User: The target is an ABM domain-containing protein: MIIEHVYLTIKPEQSQSFQQAFSQAKQVIAPMQGLNAVQLIKHLTDEHRYILLIFWDRLEDHTQGFRQSEAYQEWKALLHHFYDPFPTVEYYEPCMFMKIKEPPLAK

The starting minibinder is: SRAEIERLKKRLFLGLATDEEIAELYRLIQEAERQGDPLAEKYYQVFYVLYGEHQLARAQAEEAARLR

Folding the sequences together gives this model.
């Protein structure tokens, strides 16, 4: 499994619109081969800064699968106009993981 | 099975999973771990990301309902 990591800076006054568009973009990427999860993290004090994390089975699922799909064109149309500056993508692999022992739904 | 894990994972990703389906998904991952499935750690990592997103969405929906 690999993790696509992106620092995002969103244009002034567009953070709420960006979040609405991102909800739509999740539906666009959902059927892609090798997609495991998408996480959007907002900076605690700067409303225009985010981290995007996308979890893929393989790097090729992103670079050859998603990037060359019609879904990617829809993703770009939804999201890329929000970015200033345009971000750089970096790739990570899981290094360490601690399993939470509490069962789900145990409030 | 791995196929059922992937099916329920997709439902959780899309926000369509019921509480019963989320519990079933976790149980299937625990079973895969007990059977020595090399993907078990991946399944746990993905599960906690998706479940975290689900819990956040639930909390936001409940807050919005209280404010109406």
């Amino acid at each position: 499994m690999i993790i696509e990591h992106v620092y995002l800076t969103i244009k002034p006054e567009q953070s709420q619109s960006f979040q609405q568009a991102f909800s739509q973009a999740k539906q666009v990427i959902a059927p892609m081969q090798g997609l495991n999860a998408v996480q959007l993290i907002k900076h605690l004090t700067d409303e225009h800064r985010y981290i995007l994390l996308i979890f893929w089975d393989r790097l090729e699922d992103h670079t050859q699968g998603f990037r060359q799909s019609e879904a990617y064109q829809e993703w770009k149309a939804l999201l890329h106009h929000f970015y200033d500056p345009f971000p750089t993508v970096e790739y990570y692999e899981p290094c360490m993981f601690m399993k939470i022992k509490e069962p789900p739904l145990a409030k | 099975s791995r196929a059922e894990i992937e099916r329920l994972k997709k439902r959780l990703f899309l926000g369509l999973a019921t509480d019963e389906e989320i519990a079933e998904l976790y149980r299937l991952i625990q079973e895969a771990e007990r059977q020595g499935d090399p993907l078990a750690e991946k399944y746990y990592q993905v599960f906690y990301v998706l479940y975290g997103e689900h819990q956040l969405a639930r909390a936001q929906a409940e807050e919005a309902a209280r404010l109406r």

All structures and outcomes here are predicted, and none comes from a measurement.

I only have budget for binder mutations that improve binding. Does I22K qualify?

Expert: It doesn't; predicted binding goes down. Binder I22, in helix 2, has no stable contact with the target, yet with lysine the binder cannot be placed with confidence. The contacts don't explain this, though the isoleucine may support the binder's own fold.

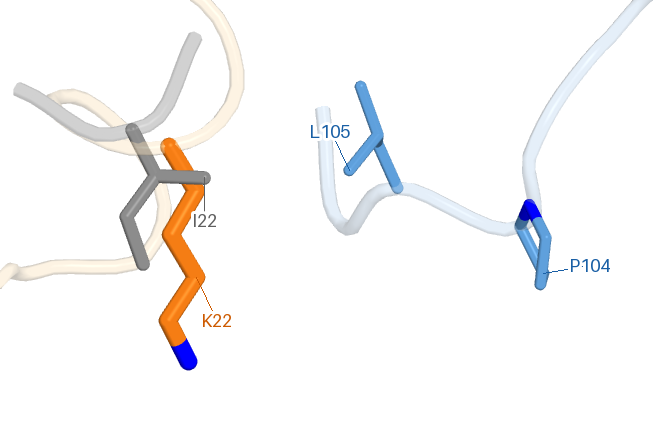
I22K beside target P104 and L105, with the old side chain gray, the new one orange and target residues blue. The close-ups each come from a single predicted structure, whose polar contacts are dashed; the description keeps to bonds found in a majority of the models.

User: Would Q45A hurt how this binder sticks to the target?

Expert: Yes, it's predicted to hurt. Binder Q45, in helix 3, rests against target M1 and F97. Alanine gives no reliable binding pose, perhaps because a methyl group is too short to fill that space.

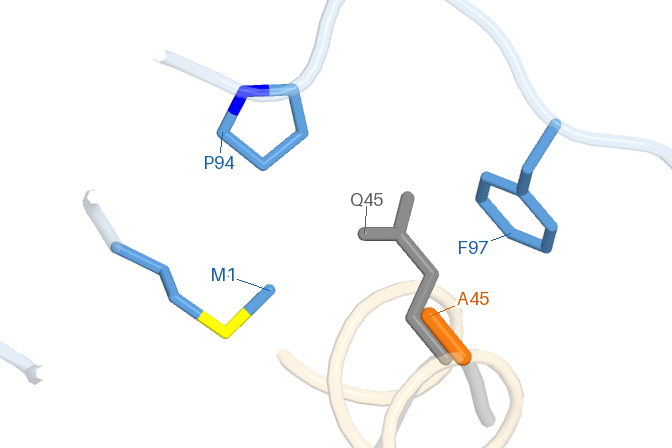
Q45A with target M1, P94 and F97.

User: Is Q45Y harmful or helpful to the complex?

Expert: Neither; it's modelled as roughly neutral. Tyrosine keeps target M1 and F97 and adds F55 and P94, while binder F13 reaches target K26. However, binder E41 loses target F97 and binder K42 loses target M1, so gains and losses may cancel. The starting design remains the reference.

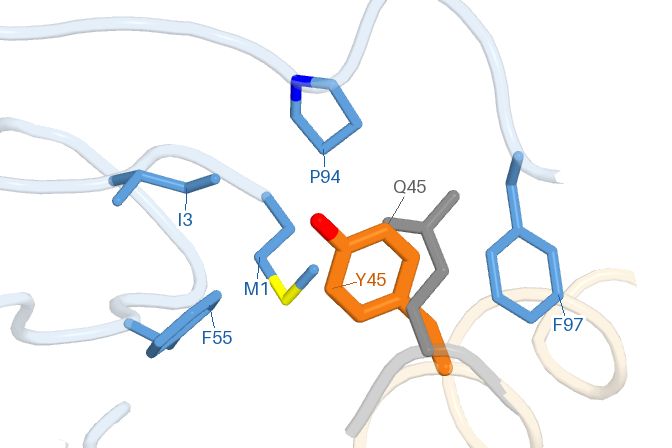
Q45Y among target M1, I3, F55, P94 and F97.

User: Does Q45I qualify for my budget?

Expert: It qualifies; predicted binding goes up. Isoleucine keeps target M1 and F97 and adds P94, and binder K10 gains a hydrogen bond to the backbone of target A30. This nonpolar patch seems to suit a hydrophobic side chain larger than alanine but more compact than tyrosine. This candidate becomes the reference.

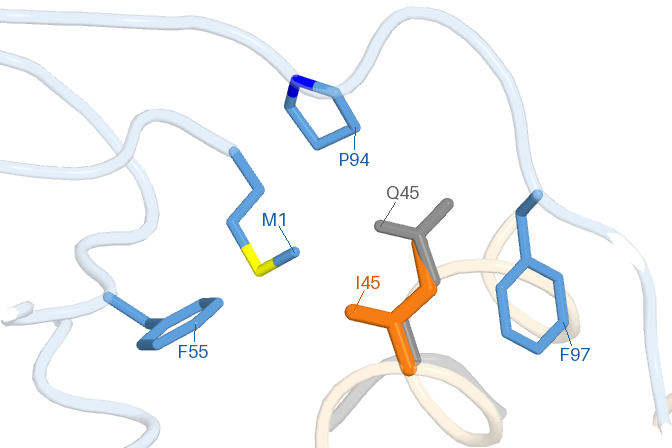
Q45I with target M1, F55, P94 and F97.

User: Would adding A23K hurt binding?

Expert: No, the prediction shows no real effect. In helix 2, binder A23 only grazes target L105. Lysine lies against that leucine, but binder K10 loses its hydrogen bond to target A30, possibly offsetting the gain. The mutation is not kept.

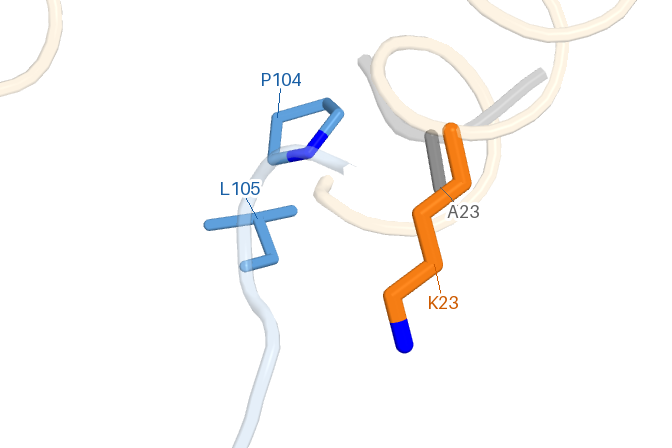
A23K near target P104 and L105.

User: Is F13Q harmful or helpful?

Expert: Harmful, by prediction. In the reference, binder F13 extends from helix 1 across target K26, A30, L35, A37 and V38. Glutamine merely brushes target A30, L35 and N36. A flexible polar amide probably cannot cover this largely nonpolar surface as the ring does.

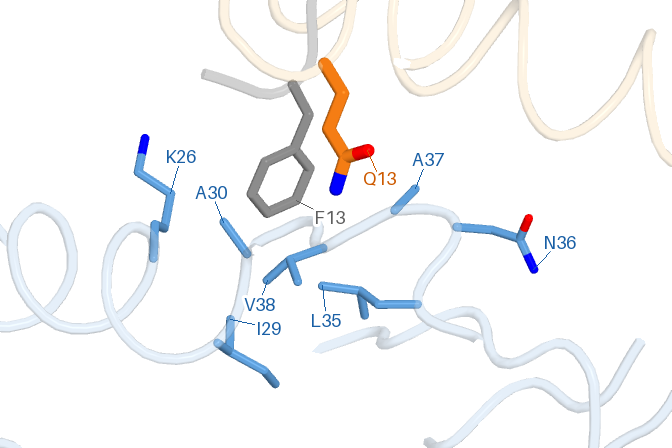
F13Q with target K26, I29, A30 and L35 through V38.

User: Does L14G earn a place in the budget?

Expert: It doesn't; computed binding goes down. Binder L14, in helix 1, lightly touches target Q27 and A30, whereas glycine makes no lasting contact. Binder K10, F13 and K42 also lose their contacts with target A30, V38 and M1, respectively. Glycine's flexibility may loosen the helix.

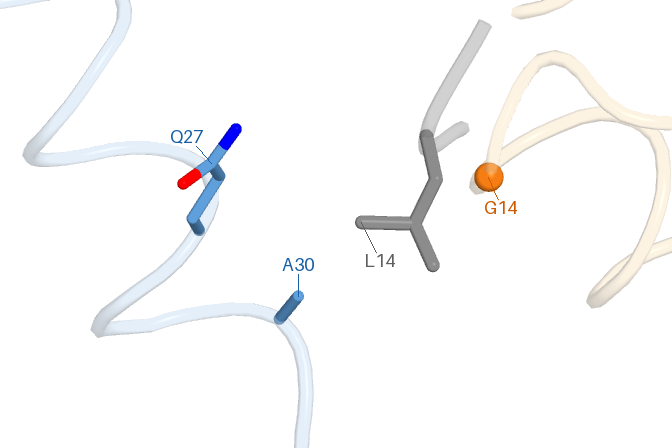
L14G beside target Q27 and A30.

User: Would A23L weaken the binder's hold?

Expert: No, it's predicted to help, actually. Where alanine just skims target L105, leucine settles against both P104 and L105. Binder D19 also meets target L105, and binder Y51 hydrogen-bonds to that residue's backbone. Since lysine makes little difference here, nonpolar bulk seems to matter more than length. The reference now carries Q45I and A23L.

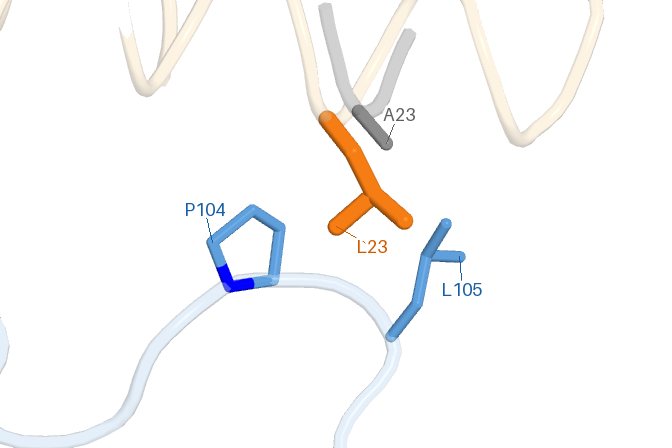
A23L with target P104 and L105.

User: Is Y51I harmful or helpful to the complex?

Expert: It's expected to be harmful. Binder Y51, in helix 3, lies against target P104 and L105 and hydrogen-bonds to the L105 backbone. Isoleucine holds none of these contacts, probably because it lacks both the ring's reach and the hydroxyl.

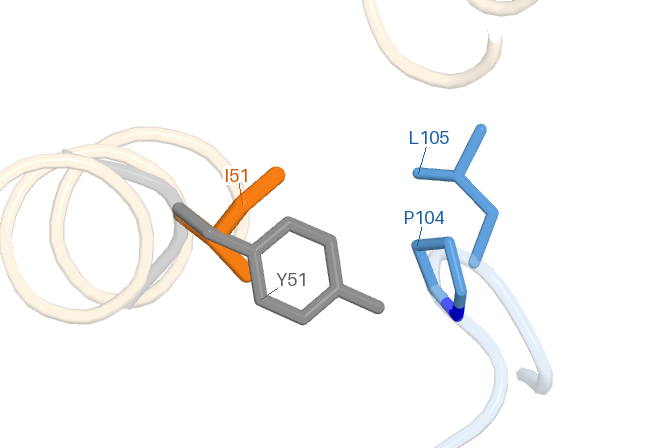
Y51I near target P104 and L105.

User: Does K42G qualify as an improvement?

Expert: It doesn't; predicted binding falls sharply. From helix 3, binder K42 leans on target M1 and forms a salt bridge with target D57. Glycine loses the bridge and scarcely reaches the methionine, and binder E53 loses target Q39. Lost charge, lost packing and a less stable helix could all contribute.

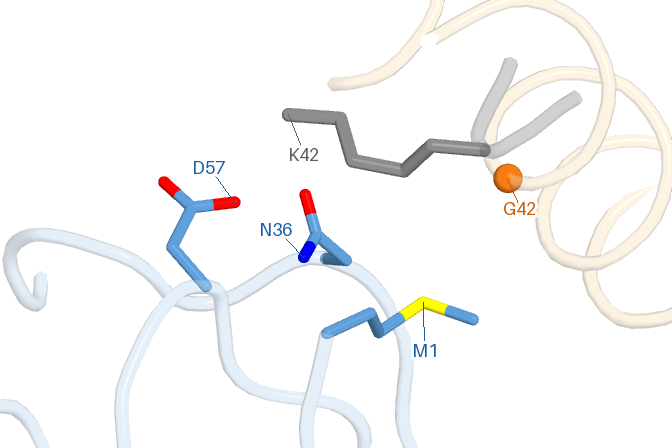
K42G with target M1, N36 and D57.

User: Would K9R hurt how the binder sticks?

Expert: No, it should help, according to the prediction. Binder K9, in helix 1, hydrogen-bonds to target N36. Arginine bonds to that residue's backbone and also rests against it, although binder K10 loses its bond to target A30. The broad guanidinium group may let one side chain both bond and pack. K9R joins Q45I and A23L in the reference.

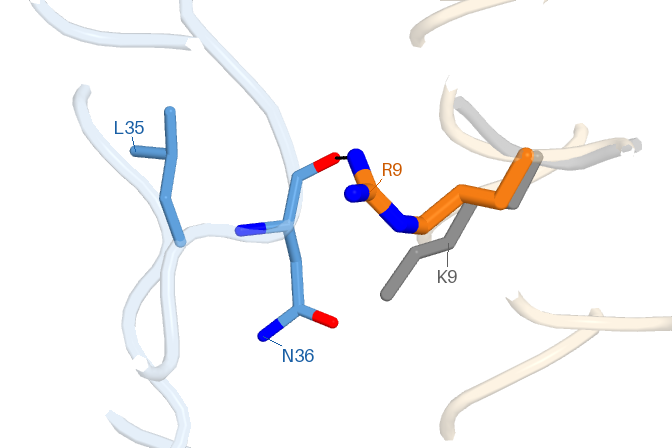
K9R beside target L35 and N36.

User: Is R9L harmful or helpful?

Expert: Very harmful, as modelled. Leucine gives up both interactions with target N36 and finds no steady replacement. Elsewhere, binder K10 regains its bond to target A30, binder I22 and Y26 reach target P104 and P103, respectively, and binder Y48 loses target K99. A large drop despite those gains suggests that this position needs a long hydrogen-bond donor.

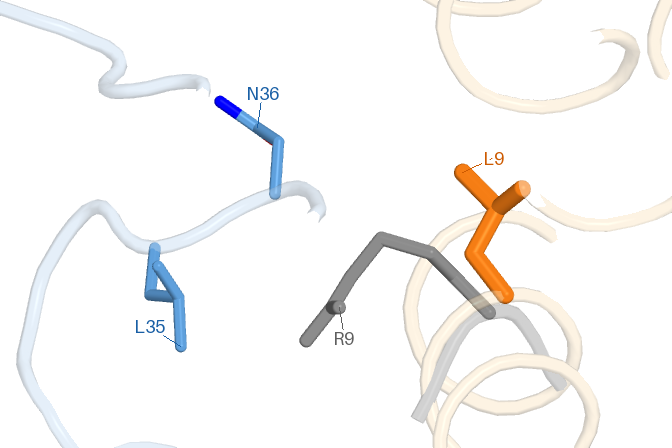
R9L beside target L35 and N36.

User: Is F13D worth my budget?

Expert: It isn't; predicted binding drops steeply. The phenylalanine ring covers target K26, A30, L35, A37 and V38, and with aspartate no dependable pose emerges. Burying a charge is costly, which may be why the penalty is larger than for neutral glutamine.

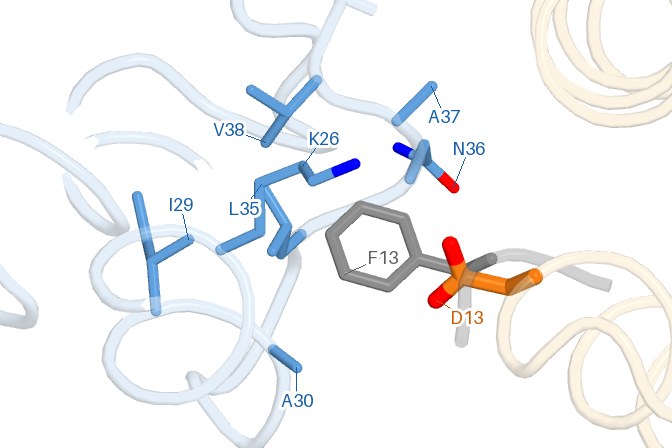
F13D with target K26, I29, A30 and L35 through V38.

User: Would D19E hurt binding?

Expert: Yes, it's expected to hurt. Binder D19, in helix 2, touches target L105, while glutamate touches target A106 instead. Binder Y26 gains target P103, but binder I22 loses target L105 and binder L23 loses target P104. The charge is unchanged, so the extra length may shift how this target loop sits.

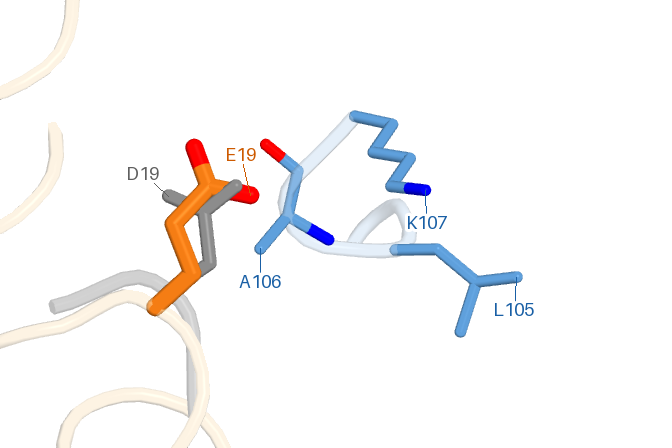
D19E with target L105, A106 and K107.

User: Is L14V harmful or helpful?

Expert: Neither; the computed effect is roughly neutral, so the reference keeps leucine. Binder L14 here rests on target A30, while valine only grazes target Q27 and A30. Binder R9 adds a hydrogen bond to the backbone of target L35. Taken with glycine, this suggests that the side chain can shrink but should not disappear.

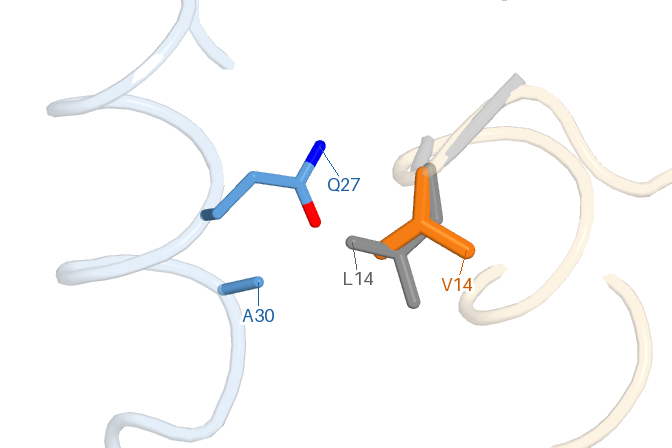
L14V beside target Q27 and A30.

User: Does Y26V qualify for the budget?

Expert: It doesn't; modelled binding goes down. Binder Y26, in helix 2, sits against target P104, whereas valine meets target P103, as binder Y48 now does too. Binder L23 and F47 lose target P104, and binder D19 loses target L105. The large ring may hold the loop where these neighbors can reach it.

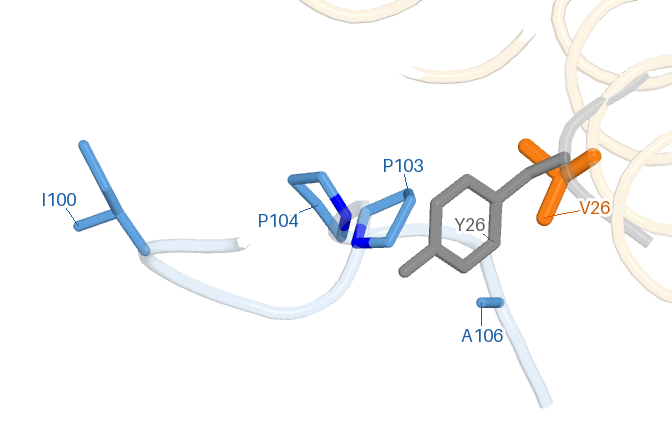
Y26V with target I100, P103, P104 and A106.

User: Would F47L hurt the interaction?

Expert: Yes, it's predicted to hurt, although both side chains reach target P104 from helix 3. Binder I22 and Y26 gain target P104 and P103, respectively, and binder E53 hydrogen-bonds to target Q39. Meanwhile binder L23, E41 and V46 lose target P104, F97 and M1, in that order. These mixed changes give no clear explanation, though aromatic rings often pair well with proline.

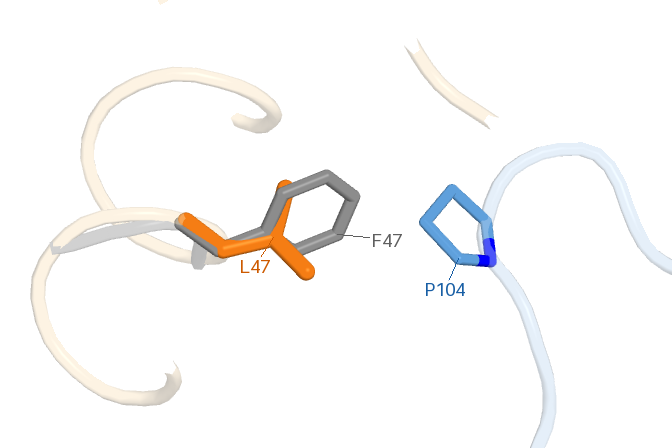
F47L beside target P104.

User: Which candidate is best overall, and what does this target want from a binder?

Expert: The best carries K9R, A23L and Q45I. It is predicted to bind far better than the starting design, with a confidently modelled interface.

Its sequence is: SRAEIERLRKRLFLGLATDEEILELYRLIQEAERQGDPLAEKYYIVFYVLYGEHQLARAQAEEAARLR

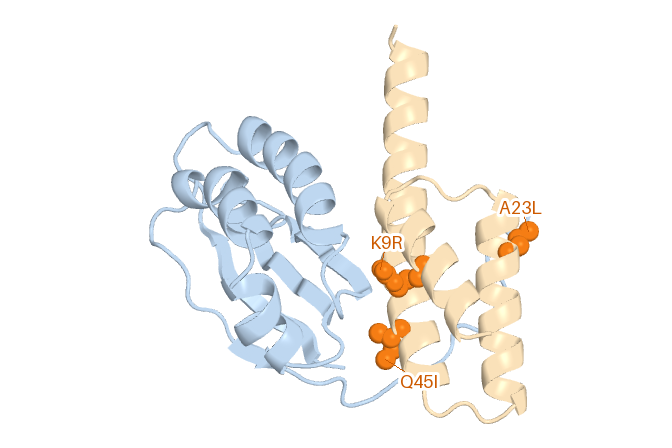
The whole final complex, with the target pale blue, the binder pale orange and the K9R, A23L and Q45I side chains as orange spheres.

The predictions favor nonpolar packing in three regions, supported by specific polar contacts. On binder helix 1, they favor the ring of F13 over target A30, L35, A37 and V38, with arginine at binder position 9 bonding to the backbone of target N36. Binder position 14 accepts leucine or valine.

On helix 3, they favor a medium hydrophobic side chain, binder I45, against target M1, P94 and F97, with the positive charge of binder K42 beside target D57.

Around target P104 and L105, they favor leucine at binder position 23, the shorter aspartate over glutamate at 19, and aromatic rings at 26, 47 and 51, with the last also supplying a hydrogen bond.

In the binder, the predictions argue against polar or charged residues at 13, glycine at 14 or 42, lysine at 22, alanine at 45, leucine at 9, and smaller aliphatic replacements for the rings facing the target's P104 loop.